A tryptophan sits on a helix of the ribonuclease P protein component from a Deltaproteobacteria bacterium, offering a binder a broad aromatic face. The rest of the site mixes nonpolar strand residues with positively charged arginines and a lysine. Here a script mutates a nanobody against this surface, building each round on the best design so far, the incumbent. All structures and outcomes come from computer prediction, and none has been measured.

Target: MPVAVRPRQGLPASCRLRNSREYAQAWRQGQRCNTANFIVIALTGSATGARLGITVSRKVGNAVCRNRLKRWIREFFRVHRVAINSGVDLSIVARPGAAGLVHGQLEQELHEALRRLKVYGDA

Starting nanobody: QVQLVESGGGSVQAGGSLRLSCAASGNTSRIFRMGWFRQGPGKEREGVASIITVLDETYYTDSVKGRFTISQDNAKNTIYLQMNSLKPEDTAMYFCAGASYFDGDEIRPSDIDYWGRGTQVTVSS

This is the structural model for those sequences.
Amino acid sequence: MPVAVRPRQGLPASCRLRNSREYAQAWRQGQRCNTANFIVIALTGSATGARLGITVSRKVGNAVCRNRLKRWIREFFRVHRVAINSGVDLSIVARPGAAGLVHGQLEQELHEALRRLKVYGDA
Amino acid sequence: QVQLVESGGGSVQAGGSLRLSCAASGNTSRIFRMGWFRQGPGKEREGVASIITVLDETYYTDSVKGRFTISQDNAKNTIYLQMNSLKPEDTAMYFCAGASYFDGDEIRPSDIDYWGRGTQVTVSS
Repeated sequence: MPVAVRPRQGLPASCRLRNSREYAQAWRQGQRCNTANFIVIALTGSATGARLGITVSRKVGNAVCRNRLKRWIREFFRVHRVAINSGVDLSIVARPGAAGLVHGQLEQELHEALRRLKVYGDA
Repeated sequence: QVQLVESGGGSVQAGGSLRLSCAASGNTSRIFRMGWFRQGPGKEREGVASIITVLDETYYTDSVKGRFTISQDNAKNTIYLQMNSLKPEDTAMYFCAGASYFDGDEIRPSDIDYWGRGTQVTVSS
């Protein structure tokens, strides 16, 4: 019998890009890495720990499909956040092809993008 | 750093067609959206059509839907505007625009980072 199962908690608000200005700053000034299914942008220089912004192409599917991808991307970031350099704003754009990914493929592709962007710290 | 060069403008009678081109050169890696604005005499620039180049997603203002088609050739960093069934009210200077950010369907002049010099389109009755 399930005791009231708490919804899986997402990222705290302090770990998210919060408004269009923060997204725009990352896109205009950040370093860009393209993969088959994502565009990943990293901007260093913010005052706090790593933060995440997510954009999902409308061609991925309906809101359910897009929210599932957002949830997977947030989970990836949450798990790896401690390894990401302090002060990095990360913007991840899911391209239409991301609709066909399984979770493990998404993790591998994003992990490689972060490695290429050199945003992992040696901690 | 980024240069946008328009071509294809001119004069045409109502009901006619024109095709505009805009080639982007320079450091184009930060351009995520390109589009067309137009400005008639004494009016403010208004968005006509745009394409999120990295996602190949298109948007149109209501007055041109069904008549204008925006497209791109990513290998050439070029966008096109096919304008069919032209009306006198389409008469304007048409500007190519590039942006390093996209939010929502409608684009405003304040969202644009790079402007072309414009090409005149004149539609006579």

That tryptophan is the target's W27. The nanobody reaches the site with its three binding loops, CDR1, CDR2 and CDR3, and every mutation is on the nanobody. Residues are numbered sequentially along each chain, with no antibody scheme.

## Round 1: Y59E, D111W, D113Y

In CDR2, Y59 rests against the target's R58. In CDR3, D111 grazes target R28, while D113 forms a salt bridge with it.

The variant ranks far lower and has no reliable binding pose. Charge is a plausible cause, since two aspartates near an arginine give way to bulky neutral rings, though losing Y59 may also matter.

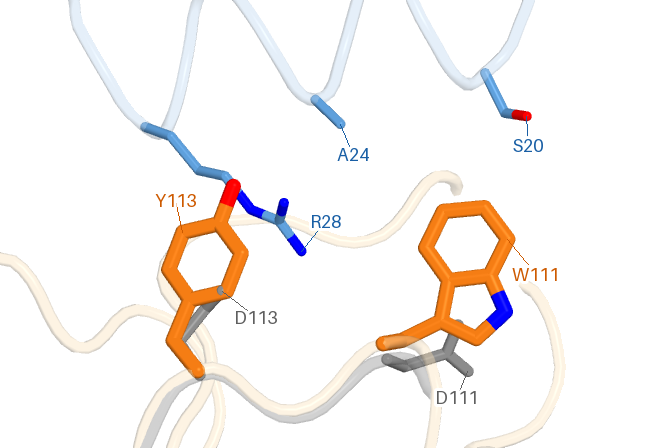
D113Y and D111W are overlaid on the incumbent's pose near target S20, A24 and R28, with old side chains gray, new ones orange and target residues blue. Only one of the repeated predictions is pictured each time, with dashes for its possible hydrogen bonds; some don't hold up in repeat predictions, and the text doesn't count them.

## Round 2: L55P, F102Y

L55 lies against the target's S57 and V93, and F102 against its W27 and T55.

The pair is predicted to destabilize the complex severely, leaving its geometry uncertain. Proline may distort CDR2 while removing leucine's reach, and tyrosine's hydroxyl may not fit.

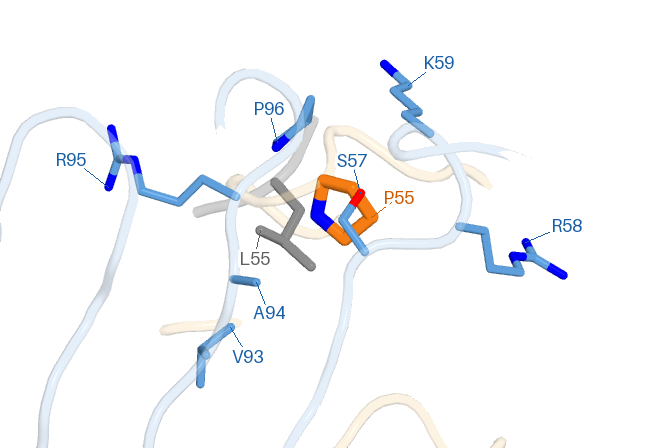
L55P is overlaid on the incumbent's pose beside target S57, V93 and P96.

## Round 3: Y101H, D103E, D113L

Y101 covers the target's S20, A24 and W27, D103 brushes S20, and D113 pairs with R28.

The modelled interaction gets weaker, and the new contacts cannot be trusted. Leucine cannot keep the salt bridge, and histidine offers the helix a smaller ring. Either could be responsible.

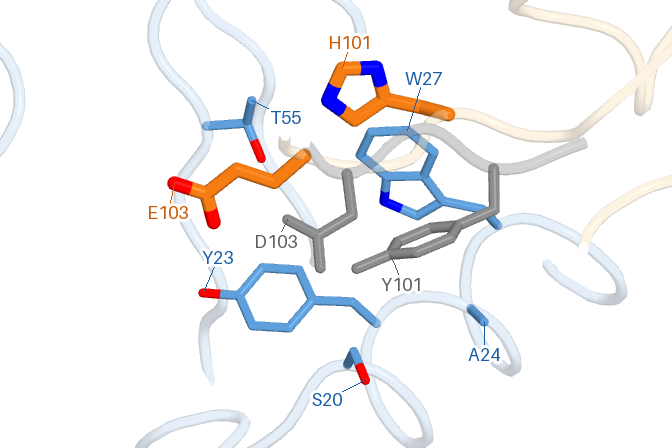
Y101H and D103E are overlaid on the incumbent's pose near target S20, A24 and W27.

## Round 4: F32M, L55I, F102W

F32, in CDR1, touches the target's W27, R32 and I41. L55 meets its S57 and V93, and F102 its W27 and T55.

These swaps are predicted to be highly damaging, and no dependable pose emerges. All three remain hydrophobic, which suggests that shape matters here as well as greasiness.

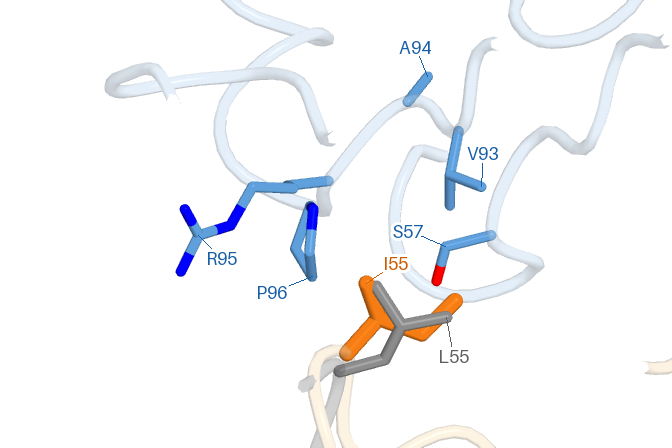
L55I is shown with target S57, V93 and R95.

## Round 5: S29K, Y59S, S100L, D105A

S29 makes a backbone hydrogen bond with target R32, and S100 leans on target R28. Y59 and D105 both engage target R58, by packing and by a salt bridge respectively.

The design ranks lower, without a settled pose. It probably suffers from stripping two partners from R58, or from bringing a lysine toward an already positive surface.

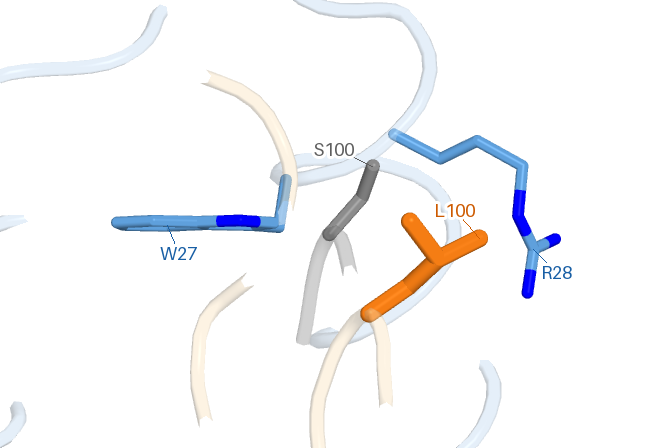
S100L appears beside target W27 and R28.

## Round 6: Y101L, D113E

Both positions face the same target helix, Y101 at S20, A24 and W27, and D113 at R28.

The combination is predicted to be deleterious and gives no clear interface. Glutamate keeps the charge, so the cost may lie in its extra length or in the loss of the ring at 101.

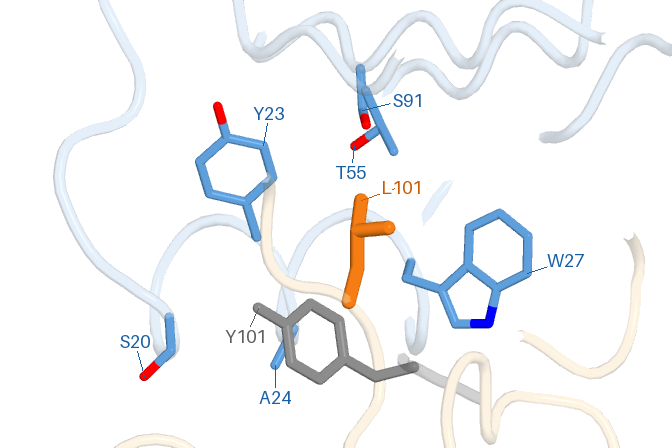
Y101L is drawn among target S20, Y23, A24 and W27.

## Round 7: F32I, V54I, L55F, Y59F

F32 contacts the target's W27, R32 and I41. In CDR2, V54 sits on target I39, L55 on S57 and V93, and Y59 on R58.

This set is predicted to destabilize the complex, and the nanobody cannot be placed with confidence. Larger side chains at 54 and 55 might crowd the target's strands, but the four effects cannot be separated.

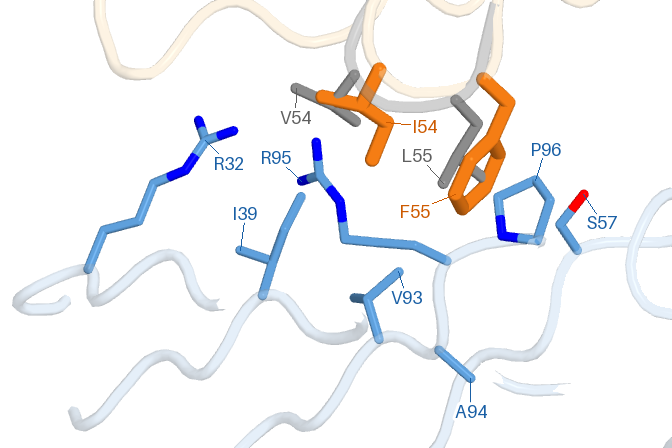
L55F and V54I are shown near target I39, S57 and V93.

## Round 8: E57Q, S100G, F102I

The nanobody's E57 hydrogen-bonds to the target's S57 and to the backbone of R58, whose side chain it also holds by packing and a salt bridge. S100 touches target R28, and F102 target W27 and T55.

The modelled interaction gets much weaker, with no credible pose. Neutralizing E57 is a reasonable suspect, although glycine at 100 could also loosen CDR3.

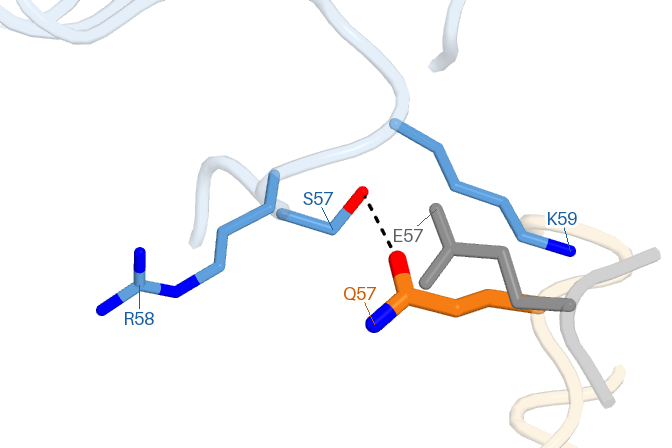
E57Q appears with target S57, R58 and K59.

## Round 9: R30S, Y101F, D105Q, I112V

R30 lies against target R28 and hydrogen-bonds to the backbone of R28 and G30. Y101 covers target S20, A24 and W27, D105 pairs with target R58, and I112 has no lasting contact.

Together these are predicted to be beneficial, and the variant becomes the incumbent. Yet the new residues do little directly: S30 skims target W27, R28 and R32, F101 rests on S20, Q105 grazes R58, and V112 stays clear.

The gains appear elsewhere. The nanobody's S29 and I31 form backbone hydrogen bonds with target W27, and V54 now packs against it too. Removing the long arginine may let CDR1 settle closer, though no single mutation can take the credit.

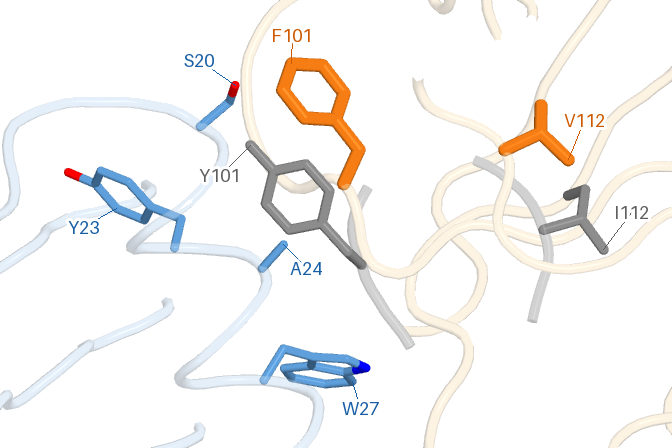
Y101F and I112V are shown with target S20, Y23, A24 and W27.

## Round 10: S29Y, V54I, E57Q

S29 now has backbone hydrogen bonds with target W27 and R32. V54 touches target W27 and I39, and E57 still grips target S57 and R58.

The result ranks far below the incumbent and lacks a trustworthy pose. V54I and E57Q have each appeared in an earlier loss, which casts suspicion on both, but a tyrosine could also push CDR1 out of place.

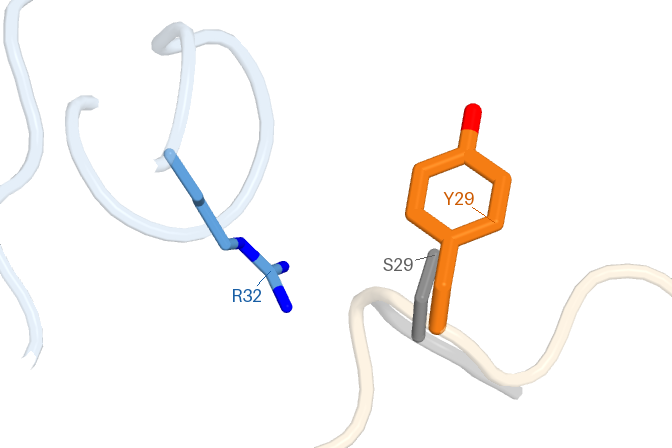
S29Y is overlaid on the incumbent's pose next to target R32.

## Round 11: D56S, F102G

D56 holds target K59 through a salt bridge and a backbone hydrogen bond. F102, in the incumbent, lies against target Y23.

The modelled interaction gets much stronger, and both mutations carry forward. S56 keeps only the backbone bond, and G102 has no persistent contact, so these contacts do not explain the gain. Perhaps glycine relieves crowding or lets CDR3 bend more easily. That would fit the losses that included tyrosine, tryptophan or isoleucine at 102, but D56S may contribute as well.

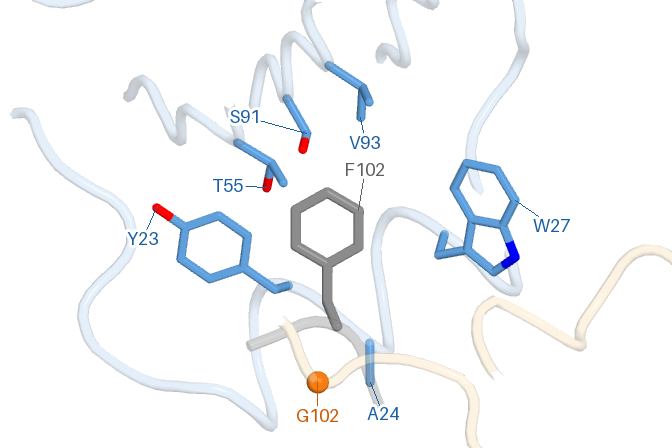
F102G is drawn with target Y23, W27, T55 and V93.

## Round 12: T58D, F101Y, E106Y

Neither T58 nor E106 consistently touches the target, while F101 now nestles against its S20, Y23 and A24.

The trio is predicted to be advantageous and gives a new incumbent. Y101 keeps the packing and adds a hydrogen bond to target T55, D58 makes a backbone hydrogen bond with target R58, and Y106 stays off the interface. Nearby, E57 gains packing with target K59, while S30 loses its packing with target R28.

The new hydrogen bonds are a likely source of the benefit. Tyrosine at 101 lacked the T55 bond in the starting design, so its value may depend on the surrounding loop.

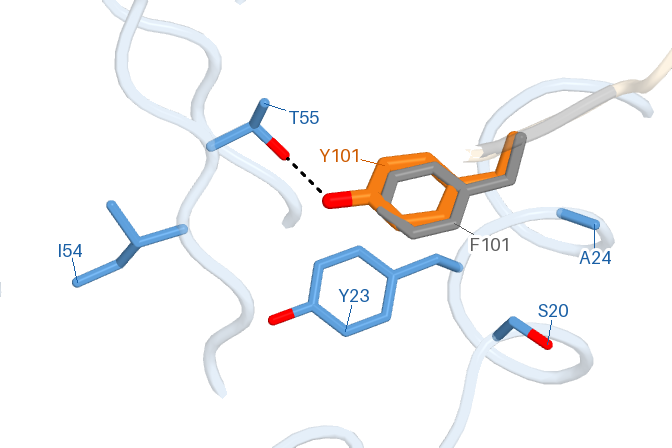
F101Y appears among target S20, Y23, A24 and T55.

## Round 13: V54A, L55A, S100D

V54 and L55 together cover the target's W27, I39, S57 and V93. S100 sits against its A24 and R28.

The change is predicted to be strongly deleterious, leaving no convincing pose. Two alanines probably leave the nonpolar patch underfilled, and an aspartate near R28 does not rescue the design.

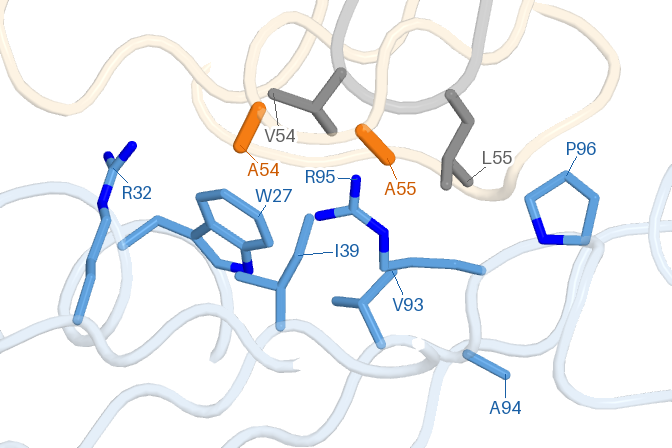
L55A and V54A are shown with target W27, I39 and V93.

## Round 14: S30M, V54W

S30 has a backbone hydrogen bond with target W27, and V54 fits against both W27 and I39.

This variant ranks far lower, its placement unresolved. Tryptophan may simply be too large for valine's space, and methionine may disturb CDR1.

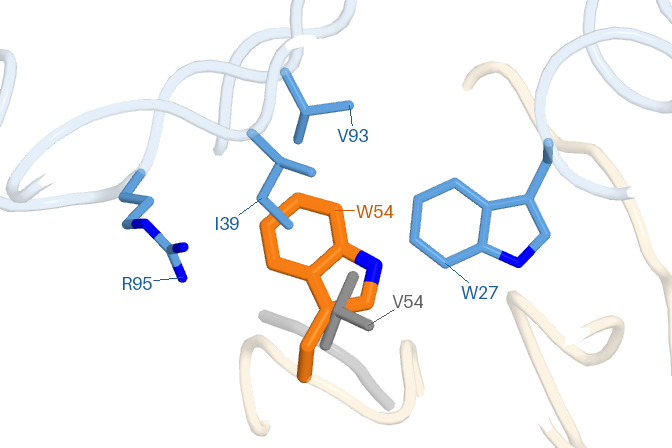
V54W is overlaid on the incumbent's pose near target W27, I39 and V93.

## Round 15: S56D, S100R, S110D

S56 makes its backbone bond with target K59, S100 touches target A24 and R28, and S110 has no regular partner.

The mutations are predicted to destabilize the complex greatly, and no reliable contacts can be read. Arginine at 100 could clash with or repel R28, and restoring D56 may undo part of round 11's gain.

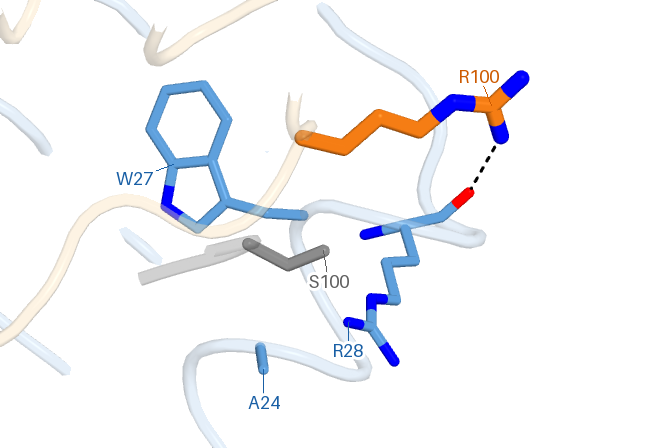
S100R is drawn beside target A24, W27 and R28.

## What this target wants

The best design is the one from round 12, which ranks far higher than the start and has a confidently predicted interface. It carries R30S, D56S, T58D, F102G, D105Q, E106Y and I112V, with position 101 back at tyrosine.

Final nanobody: QVQLVESGGGSVQAGGSLRLSCAASGNTSSIFRMGWFRQGPGKEREGVASIITVLSEDYYTDSVKGRFTISQDNAKNTIYLQMNSLKPEDTAMYFCAGASYGDGQYIRPSDVDYWGRGTQVTVSS

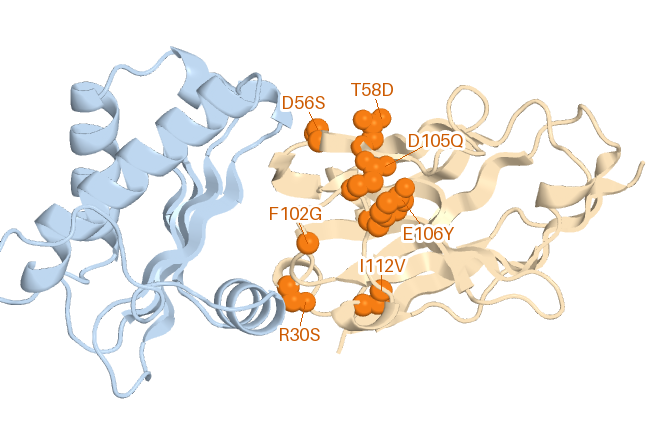
The whole final complex shows the target in pale blue and the nanobody in pale orange, with side chains that differ from the start as orange spheres.

The predictions favor a binder that surrounds the target's W27, with backbone hydrogen bonds from positions 29 to 31 and packing from F32 and V54. They favor closely fitted aliphatic residues, V54 and L55, over target I39 and V93. Binder positions 56 to 59 hold the target's S57 to K59, using backbone bonds, a glutamate at 57 and a tyrosine at 59. In CDR3, a small S100 and an aromatic Y101 lie along the target helix, with Y101 bonding to target T55, D111 to S20 and D113 pairing with R28.

Because mutations always come in groups, the warnings are inferences: avoid resizing 54 and 55, adding bulk at 29, 30, 100 or 102, and removing the acids at 57 and 113. Nor does this positive surface simply reward more salt bridges. The top-ranked design gives up several, and the predictions appear to favor close fit and backbone hydrogen bonding instead.